# Nanobody design against a Bradyrhizobium DUF6894 protein

The target was a DUF6894 domain-containing protein from Bradyrhizobium.

Target sequence: MPKYFFDHHSNTSIEIDDDGIDLPDVDAARRLALEALGQSVLDGAPRSLMGRLAIEVRDPHGPILRASATVVLEEL

Starting nanobody, numbered sequentially along the chain: QVQLVETGGGLVQPGGSLRLSCTASGFTFSRRFMTWYRQAPGKQRELVAVIDSDGGPINYTDSVRGRFTISRDNTKNMVYLQMNSLKPEDTAVYYCNVLFGDSWGQGTQVTVSS

Folding the sequences together gives this model.
């Protein structure tokens, strides 16, 4: 089963995934990247983390996809 | 605030079994993927198992596959790790967490020795 690595990027840090997760295929990795992105937004909310958040997925051959979001808070 | 409390560790002989429990609070447990990690003395923390929000195990690290089972009870906000056929190499402090979380509990010590 292929191993995939999920690196977390934000304005304040890059957290490299040294552990990885064995998943059956890239479809599973894509879905987990979207879940991880949502989790990053939730984890950032107490710290008012703004701007670009991204999950970069790597397999043994290198980066294969990137899921990103931009968090903007506007005063009205 | 995320709080995680691990229990169920102990001293066990090789070939024995333990069931670890994790009580979680401070987040919407039923919507989060959960993990077990372990850290042996002098080593980096390593991922052991991942379970999705619906209770489907996603994966296990190779060294525990077929011996360990992750499960959850969303009504109790609990995650479990059933550990069978324990080996001395499984000796570590075990931690639960949300997948990719950065808040950690105290962990629970598992010691496998004769």
């Amino acid at each position: 089963m292929p191993k995939y690595f999920f690196d977390h990027h934000s304005n304040t840090s890059i957290e490299i995934d040294d552990d990885g997760i064995d998943l059956p295929d890239v479809d599973a990795a894509r879905r987990l990247a979207l879940e991880a992105l949502g989790q990053s937004v939730l984890d950032g909310a107490p710290r008012s983390l703004m701007g670009r958040l991204a999950i970069e997925v790597r397999d043994p051959h290198g980066p294969i996809l990137r899921a990103s979001a931009t968090v903007v808070l506007e005063e009205l | 605030q995320v709080q995680l409390v691990e229990t169920g560790g102990g001293l066990v002989q090789p070939g024995g079994s333990l069931r670890l429990s994790c009580t979680a609070s401070g987040f919407t447990f039923s919507r989060r993927f959960m993990t077990w990690y372990r850290q042996a003395p002098g080593k980096q923390r390593e991922l052991v198992a991942v379970i999705d929000s619906d209770g489907g195990p996603i994966n296990y690290t190779d060294s525990v596959r077929g011996r360990f089972t992750i499960s959850r009870d969303n009504t109790k906000n609990m995650v479990y790790l059933q550990m069978n056929s324990l080996k001395p190499e499984d000796t570590a402090v075990y931690y639960c967490n949300v997948l990719f979380g950065d808040s950690w509990g105290q962990g629970t010590q598992v010691t496998v020795s004769s």

All structures and binding effects described here were predicted, and none was measured.

## The CDR3 loop

The first variant, L99I in the binder's CDR3, was disfavored by the calculation relative to the starting design. Isoleucine kept the size and hydrophobicity of leucine but branched closer to the backbone. Neither design had a reliable placement on the target, so contacts could not explain the difference.

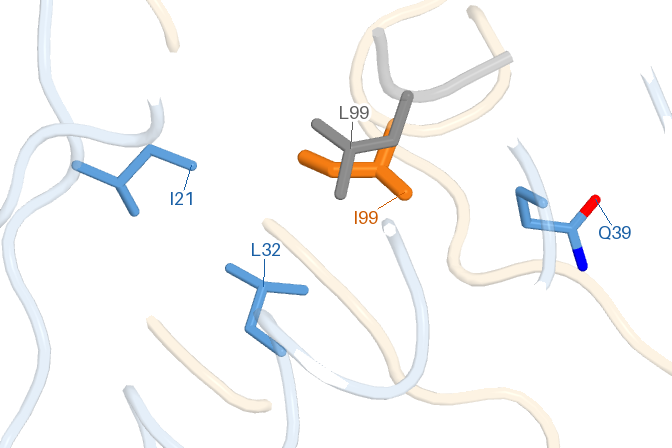
L99I near target Ile21, Leu32 and Gln39, with the old side chain in gray, the new one in orange and target residues in blue. In every panel, a dashed line is a polar contact in that particular model; the text follows the consensus of the predictions, so the two can differ.

D102P, also in CDR3, left the predicted affinity essentially unchanged. Trading a negative charge for a rigid ring did not settle the binding mode, and the starting design remained the current lead.

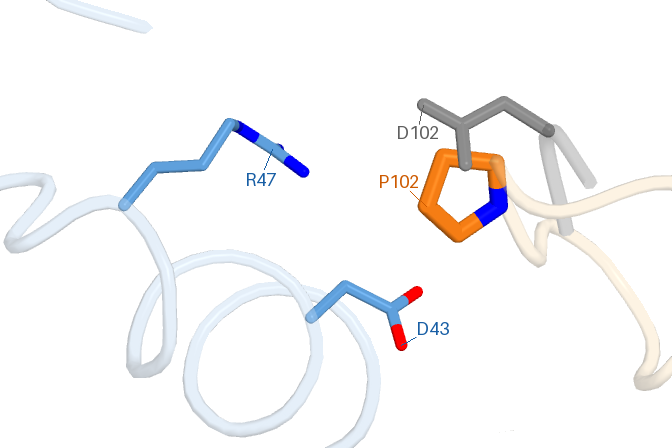
D102P near target Asp43 and Arg47.

## The CDR1 loop and accompanying mutations

R32Y and F33L in CDR1, combined with F100Y in CDR3, were inferior by the score. The variant lost a positive charge and rearranged its aromatic groups, but with its placement still uncertain, no single mutation could be blamed.

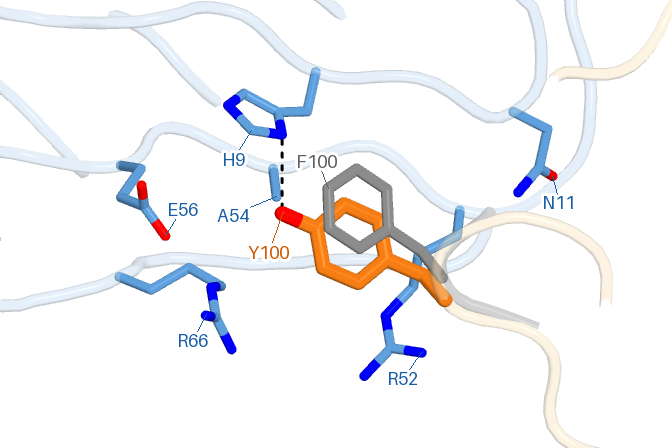
F100Y with target residues including His9, Arg52 and Glu56, the old binder superimposed on the new pose.

For R32Y alone, the predicted effect was negative. A neutral aromatic ring was apparently a poor substitute for arginine, although there was no dependable interface to show why.

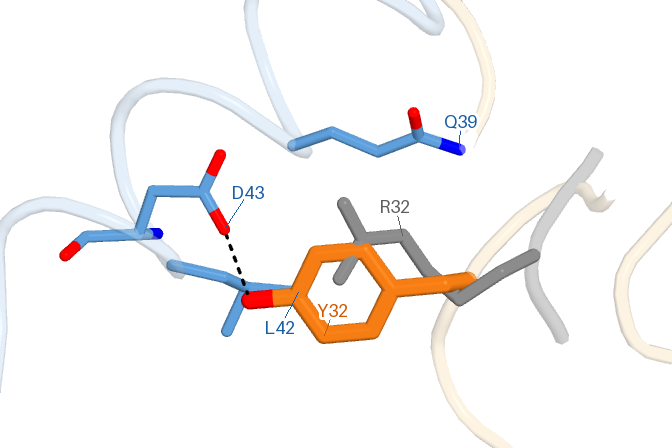
R32Y near target Gln39, Leu42 and Asp43.

R32D, which reversed the charge at that position, also lowered the predicted affinity. The binding mode stayed unresolved, and the starting design was kept.

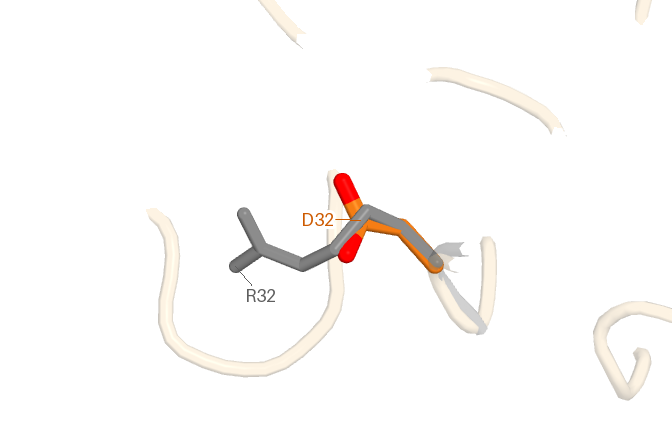
R32D with the old binder superimposed on the new pose and no target residue close enough to draw.

With F33K in CDR1, the modelled interface improved. Whereas the design with Phe33 had no well-defined position on the target, the variant docked with Lys33 against a target helix, packing on Leu32 and forming a salt bridge with Glu35. Lysine probably suited this site because its hydrocarbon stem could rest on the leucine while its charged tip reached the carboxylate. This variant became the current lead.

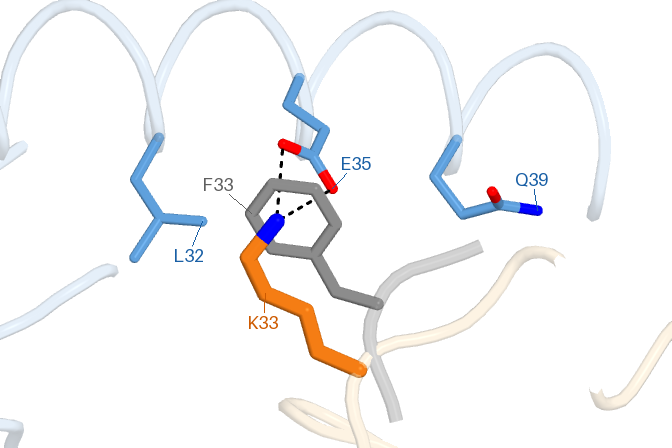
F33K near target Leu32, Glu35 and Gln39.

The next variant combined R32H in CDR1, N59K in CDR2 and L99E in CDR3, and was strongly disfavored by the calculation. In the current lead, binder Arg32 lay against target Gln39 and paired with Asp43, binder Asn59 rested on target Asp22, and binder Leu99 touched target Leu32. The variant could no longer be placed reliably. Removing the arginine's charge or putting a carboxylate against a leucine might each have been costly, but the effects could not be separated.

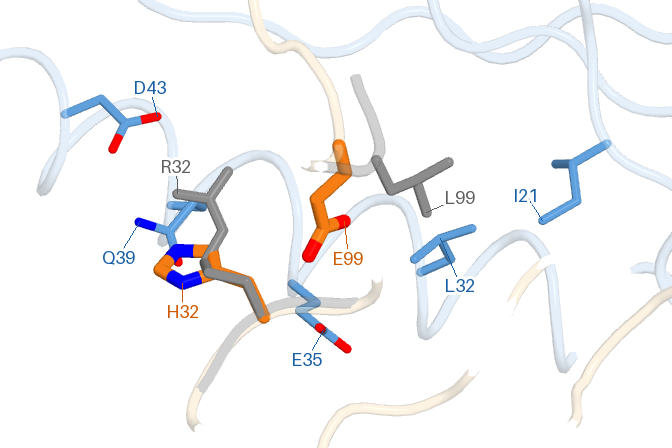
R32H and L99E with target Ile21, Leu32, Glu35, Gln39 and Asp43, the variant superimposed on the earlier pose.

R32D, now made alongside Lys33, gave a much lower predicted affinity. The defined binding mode disappeared, and with it the contacts of binder Arg32 with target Gln39 and Asp43. Aspartate was probably too short to cover Gln39, and its charge would have opposed Asp43.

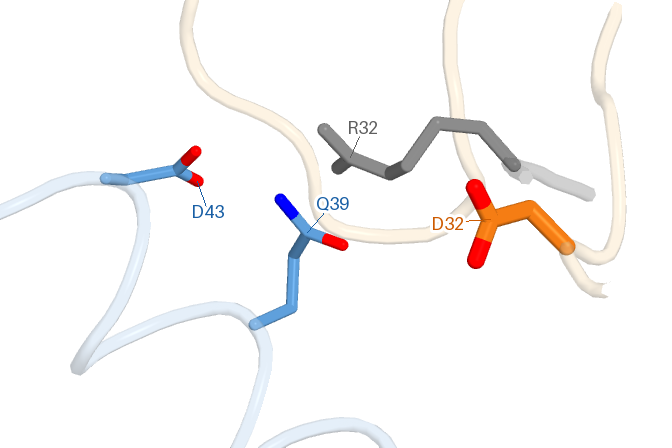
R32D near target Gln39 and Asp43.

## Positions 100, 59 and 32

F100I in CDR3 was far inferior by the score. Binder Phe100 had packed between Phe6 and His8 on a target strand and Leu32 and Ala36 on the target helix. With isoleucine, the model found no convincing arrangement. Hydrophobicity alone thus seemed insufficient at a site that may have needed a broad, flat ring.

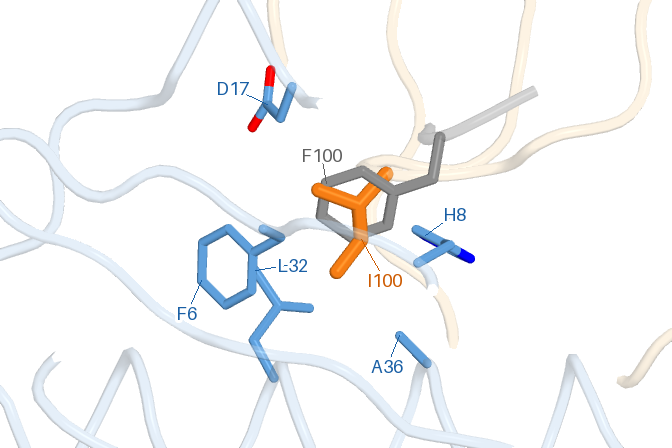
F100I near target Phe6, His8, Asp17, Leu32 and Ala36.

The modelled interface also deteriorated sharply with F100S, and the docking again became uncertain. Small, polar serine would presumably have left empty most of the space that phenylalanine filled between strand and helix.

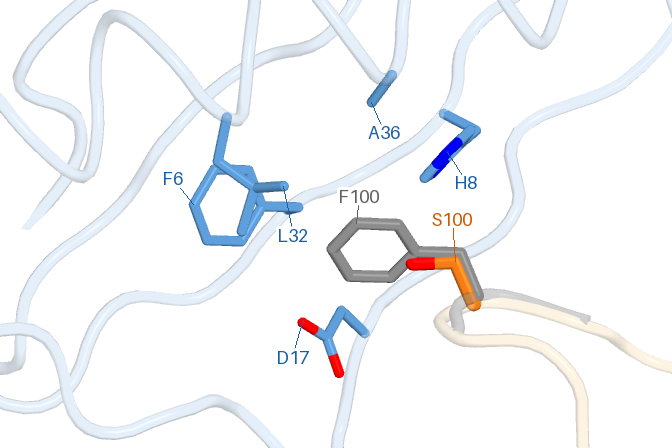
F100S with target Phe6, His8, Leu32 and Ala36, the variant superimposed on the earlier pose.

N59S in CDR2 was strongly favored by the calculation. Binder Asn59 had only packed against Asp22 in a target loop, whereas Ser59 made a hydrogen bond to that residue's backbone. Elsewhere, target Ile21 lost its contact with binder Val50 and gained contacts with Leu99 and Phe100, and binder Asp102 no longer lay close to the like charge of target Glu15. The smaller side chain may have let the loop seat more snugly. Ser59 joined Lys33 in the current lead.

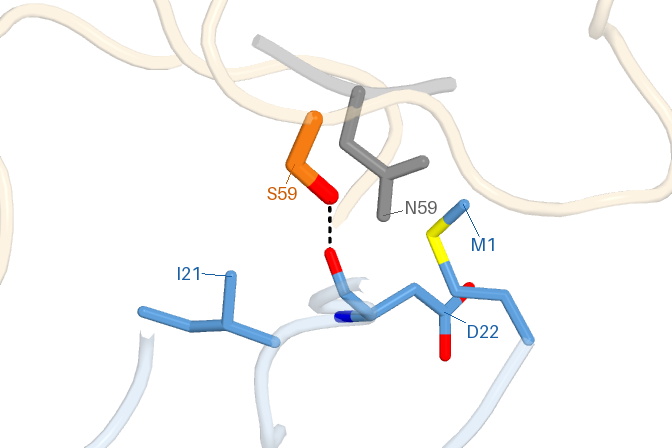
N59S near target Met1, Ile21 and Asp22.

The predicted effect of R32T in CDR1 was large and negative. Binder Thr32 made no lasting contact with the target, so both the packing on Gln39 and the salt bridge to Asp43 were lost. As with aspartate, the replacement appeared to lack the reach and positive charge that this part of the helix favored.

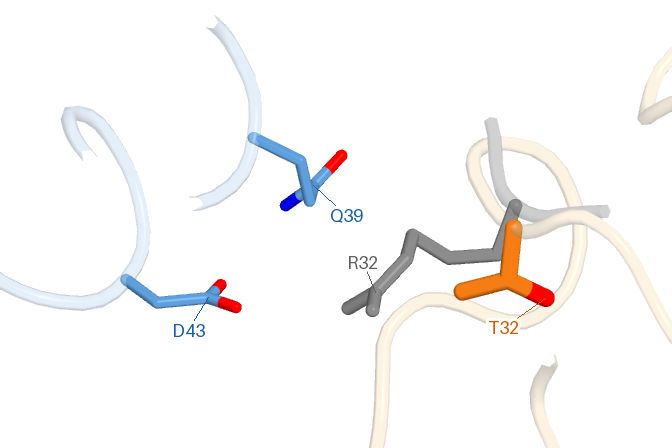
R32T near target Gln39 and Asp43.

F100R made the predicted affinity much lower. Binder Phe100 was by then surrounded by target Phe6, His8, Ile21 and Ala36, and the arginine variant had no trustworthy placement. Arginine offered bulk, but burying its charge in this largely nonpolar site was probably unfavorable.

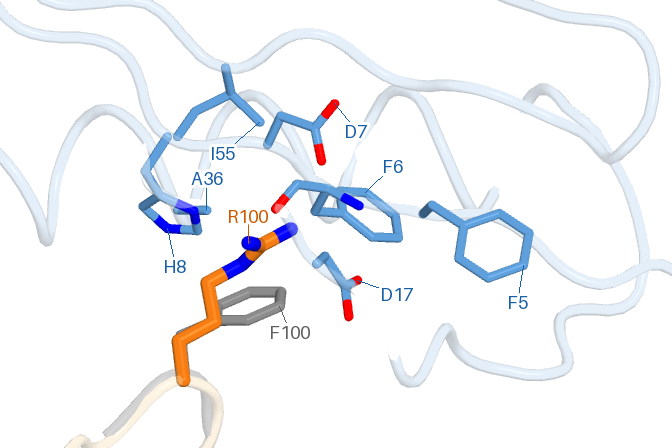
F100R with target residues including Phe6, His8, Asp17 and Ala36, the variant superimposed on the earlier pose.

## The CDR2 loop and accompanying mutations

I58F and S59A in CDR2, together with F100V in CDR3, were far inferior by the score. Binder Ile58 had only grazed target Leu23, but the other mutations removed the hydroxyl at position 59 and the ring at position 100. The variant had no settled binding mode. Valine's resemblance to the isoleucine tried earlier made F100V a plausible contributor, though it was not isolated.

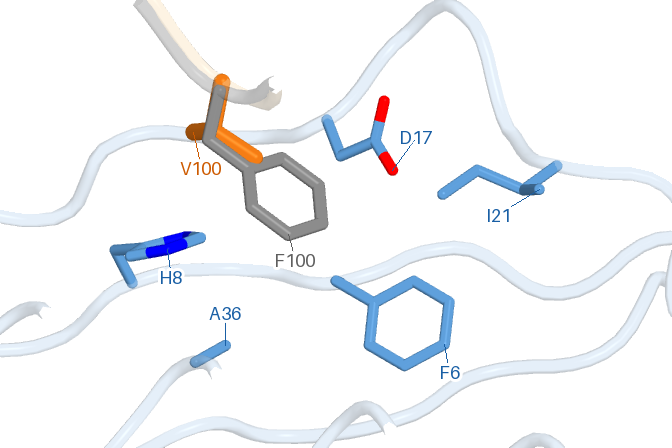
F100V with target Phe6, His8, Ile21 and Ala36, the variant superimposed on the earlier pose.

With S59D, the modelled interface deteriorated greatly. Binder Asp59 still hydrogen-bonded to the backbone of target Asp22 and also packed on Ile21 and Asp22, but it brought a negative charge close to the Asp22 carboxylate. The framework salt bridge from binder Arg45 to target Asp19 was lost. Binder Phe100 exchanged target Ile21 for Leu32, Val50 returned to Ile21, and Asp102 again approached target Glu15. Much of this resembled the Asn59 arrangement, suggesting that the hydrogen bond helped most when it came from a small, neutral side chain.

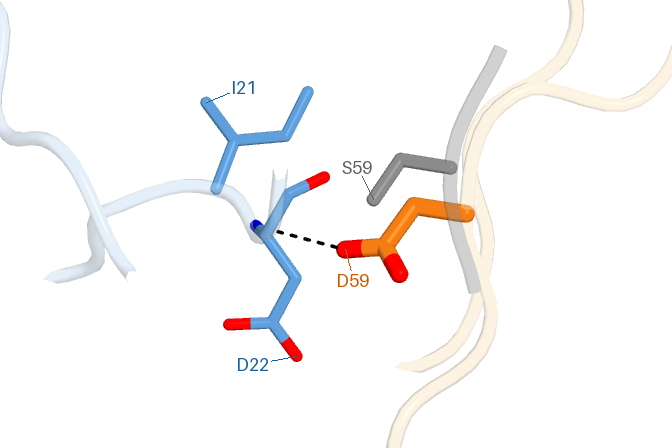
S59D near target Ile21 and Asp22.

The combination of R32S, S59T and F100V was heavily disfavored by the calculation, and no reliable complex emerged. Threonine kept a hydroxyl at position 59, but the binder gave up both the arginine that paired with target Asp43 and the ring beside target Phe6. The result therefore said little about threonine itself.

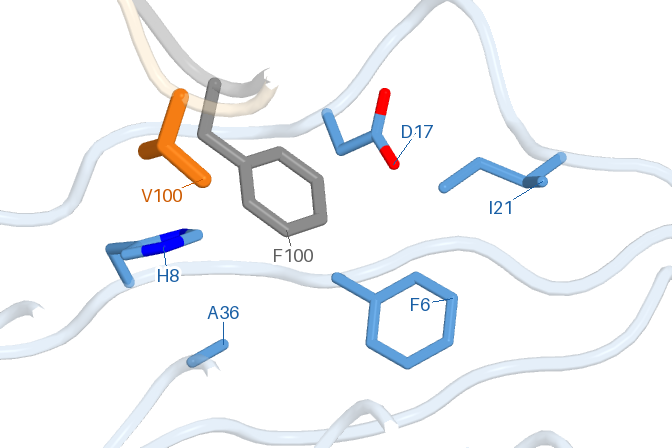
F100V from this combination with target Phe6, His8, Ile21 and Ala36, the variant superimposed on the earlier pose.

S59G alone had a strongly negative predicted effect. The binder's placement became uncertain, so smallness was evidently not enough. Glycine had no side chain to offer the backbone of target Asp22, and it may also have made the binder more flexible there.

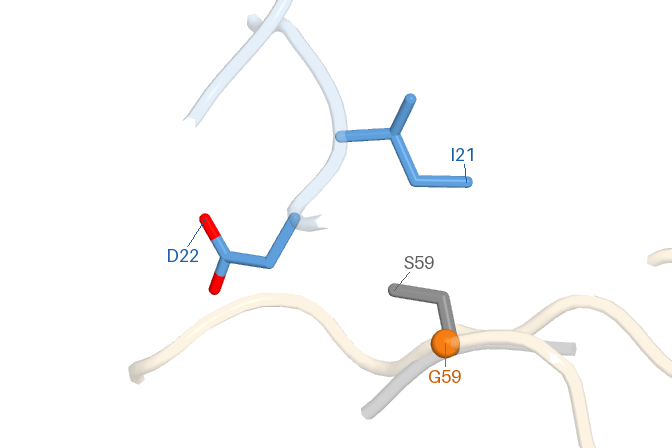
S59G near target Ile21 and Asp22.

Predicted affinity was much lower for the variant carrying R32N, S59N and F100Y, which could not be docked with confidence. It removed the binder's charge opposite target Asp43, undid the earlier change at position 59 and added a hydroxyl to the ring beside target Phe6 and His8. The first two changes might have accounted for the loss, leaving the tolerance for tyrosine unknown.

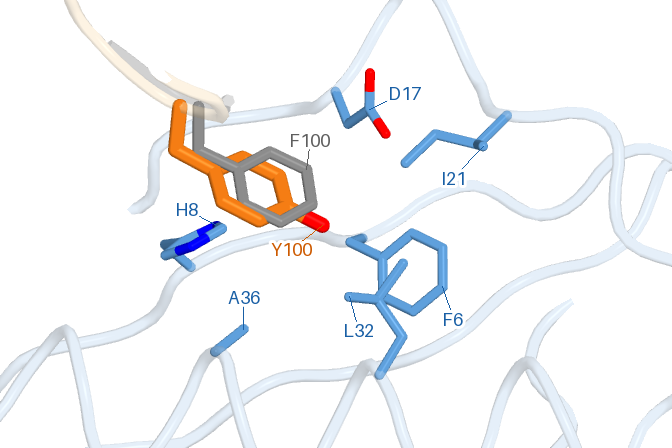
F100Y with target Phe6, His8, Ile21, Leu32 and Ala36, the variant superimposed on the earlier pose.

The variant with S53T, G56D and P57V, all in CDR2, was superior by the score. None of these positions touched the target steadily before or after mutation, although binder Lys33 gained packing against target Glu35 in addition to its salt bridge. Replacing a glycine and a proline might have reshaped the loop, but the contacts did not clearly explain the gain or single out a mutation. All three were carried forward.

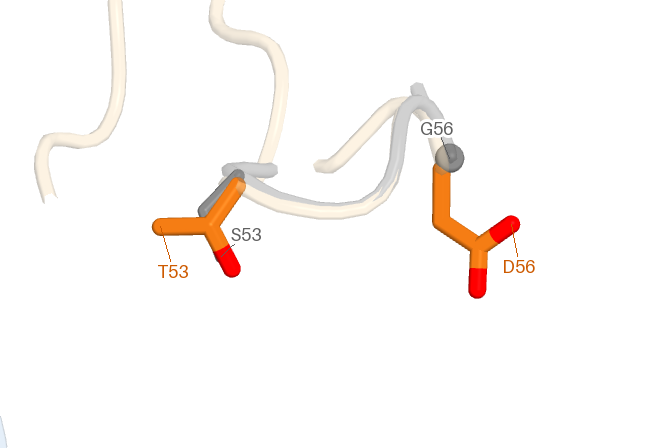
S53T and G56D, with no target residue close enough to draw.

## What the predictions favored at this target

The best design overall carried F33K, S53T, G56D, P57V and N59S. It was far superior to the start by the score, and its modelled interface was well defined.

Final sequence: QVQLVETGGGLVQPGGSLRLSCTASGFTFSRRKMTWYRQAPGKQRELVAVIDTDGDVISYTDSVRGRFTISRDNTKNMVYLQMNSLKPEDTAVYYCNVLFGDSWGQGTQVTVSS

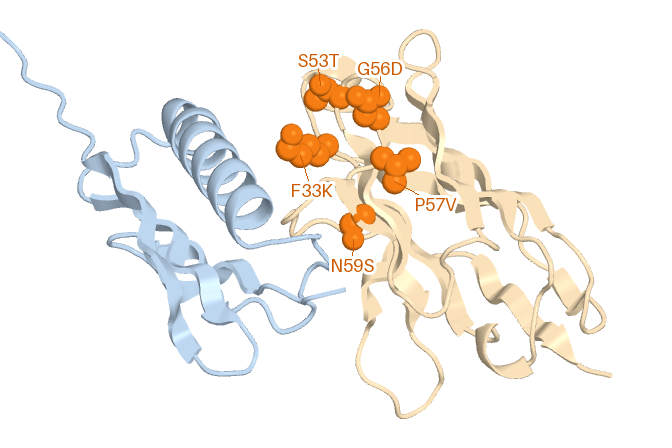
The final complex, with the target in pale blue, the binder in pale orange and side chains that differ from the start as orange spheres.

Along the target helix, the predictions favored long, positively charged side chains in CDR1: binder Arg32 for target Gln39 and Asp43, and binder Lys33 for target Leu32 and Glu35. In CDR3, they favored an aromatic Phe100 among target Phe6, His8, Ile21 and Ala36, with the hydrophobic Leu99 covering target Ile21 and Leu32. At the target's acidic loop, they favored the small, neutral hydroxyl of binder Ser59, bonded to the backbone of Asp22.

The binder's framework extended the modelled interface, though its contributions were not tested by mutation. Tyr37 packed on target Asp19 and Arg45 formed a salt bridge with it, while Gln44 hydrogen-bonded to the backbone of target Asp18 and Thr61 to target Asp22. Binder Asp62 bonded to the backbone of target Met1, on which Arg65 packed. Like charges remained close in the final model, binder Asp62 near target Asp22 and binder Asp102 near target Glu15, and the benefit of removing them was not established.

The predictions argued against short or acidic residues at binder position 32, against isoleucine, serine or arginine at position 100, and against glycine, asparagine or aspartate at position 59. Overall, they favored a binder that met the helix's carboxylates with positive charge, filled the nonpolar site with a phenyl ring and approached target Asp22 with a small, uncharged hydrogen-bonding group.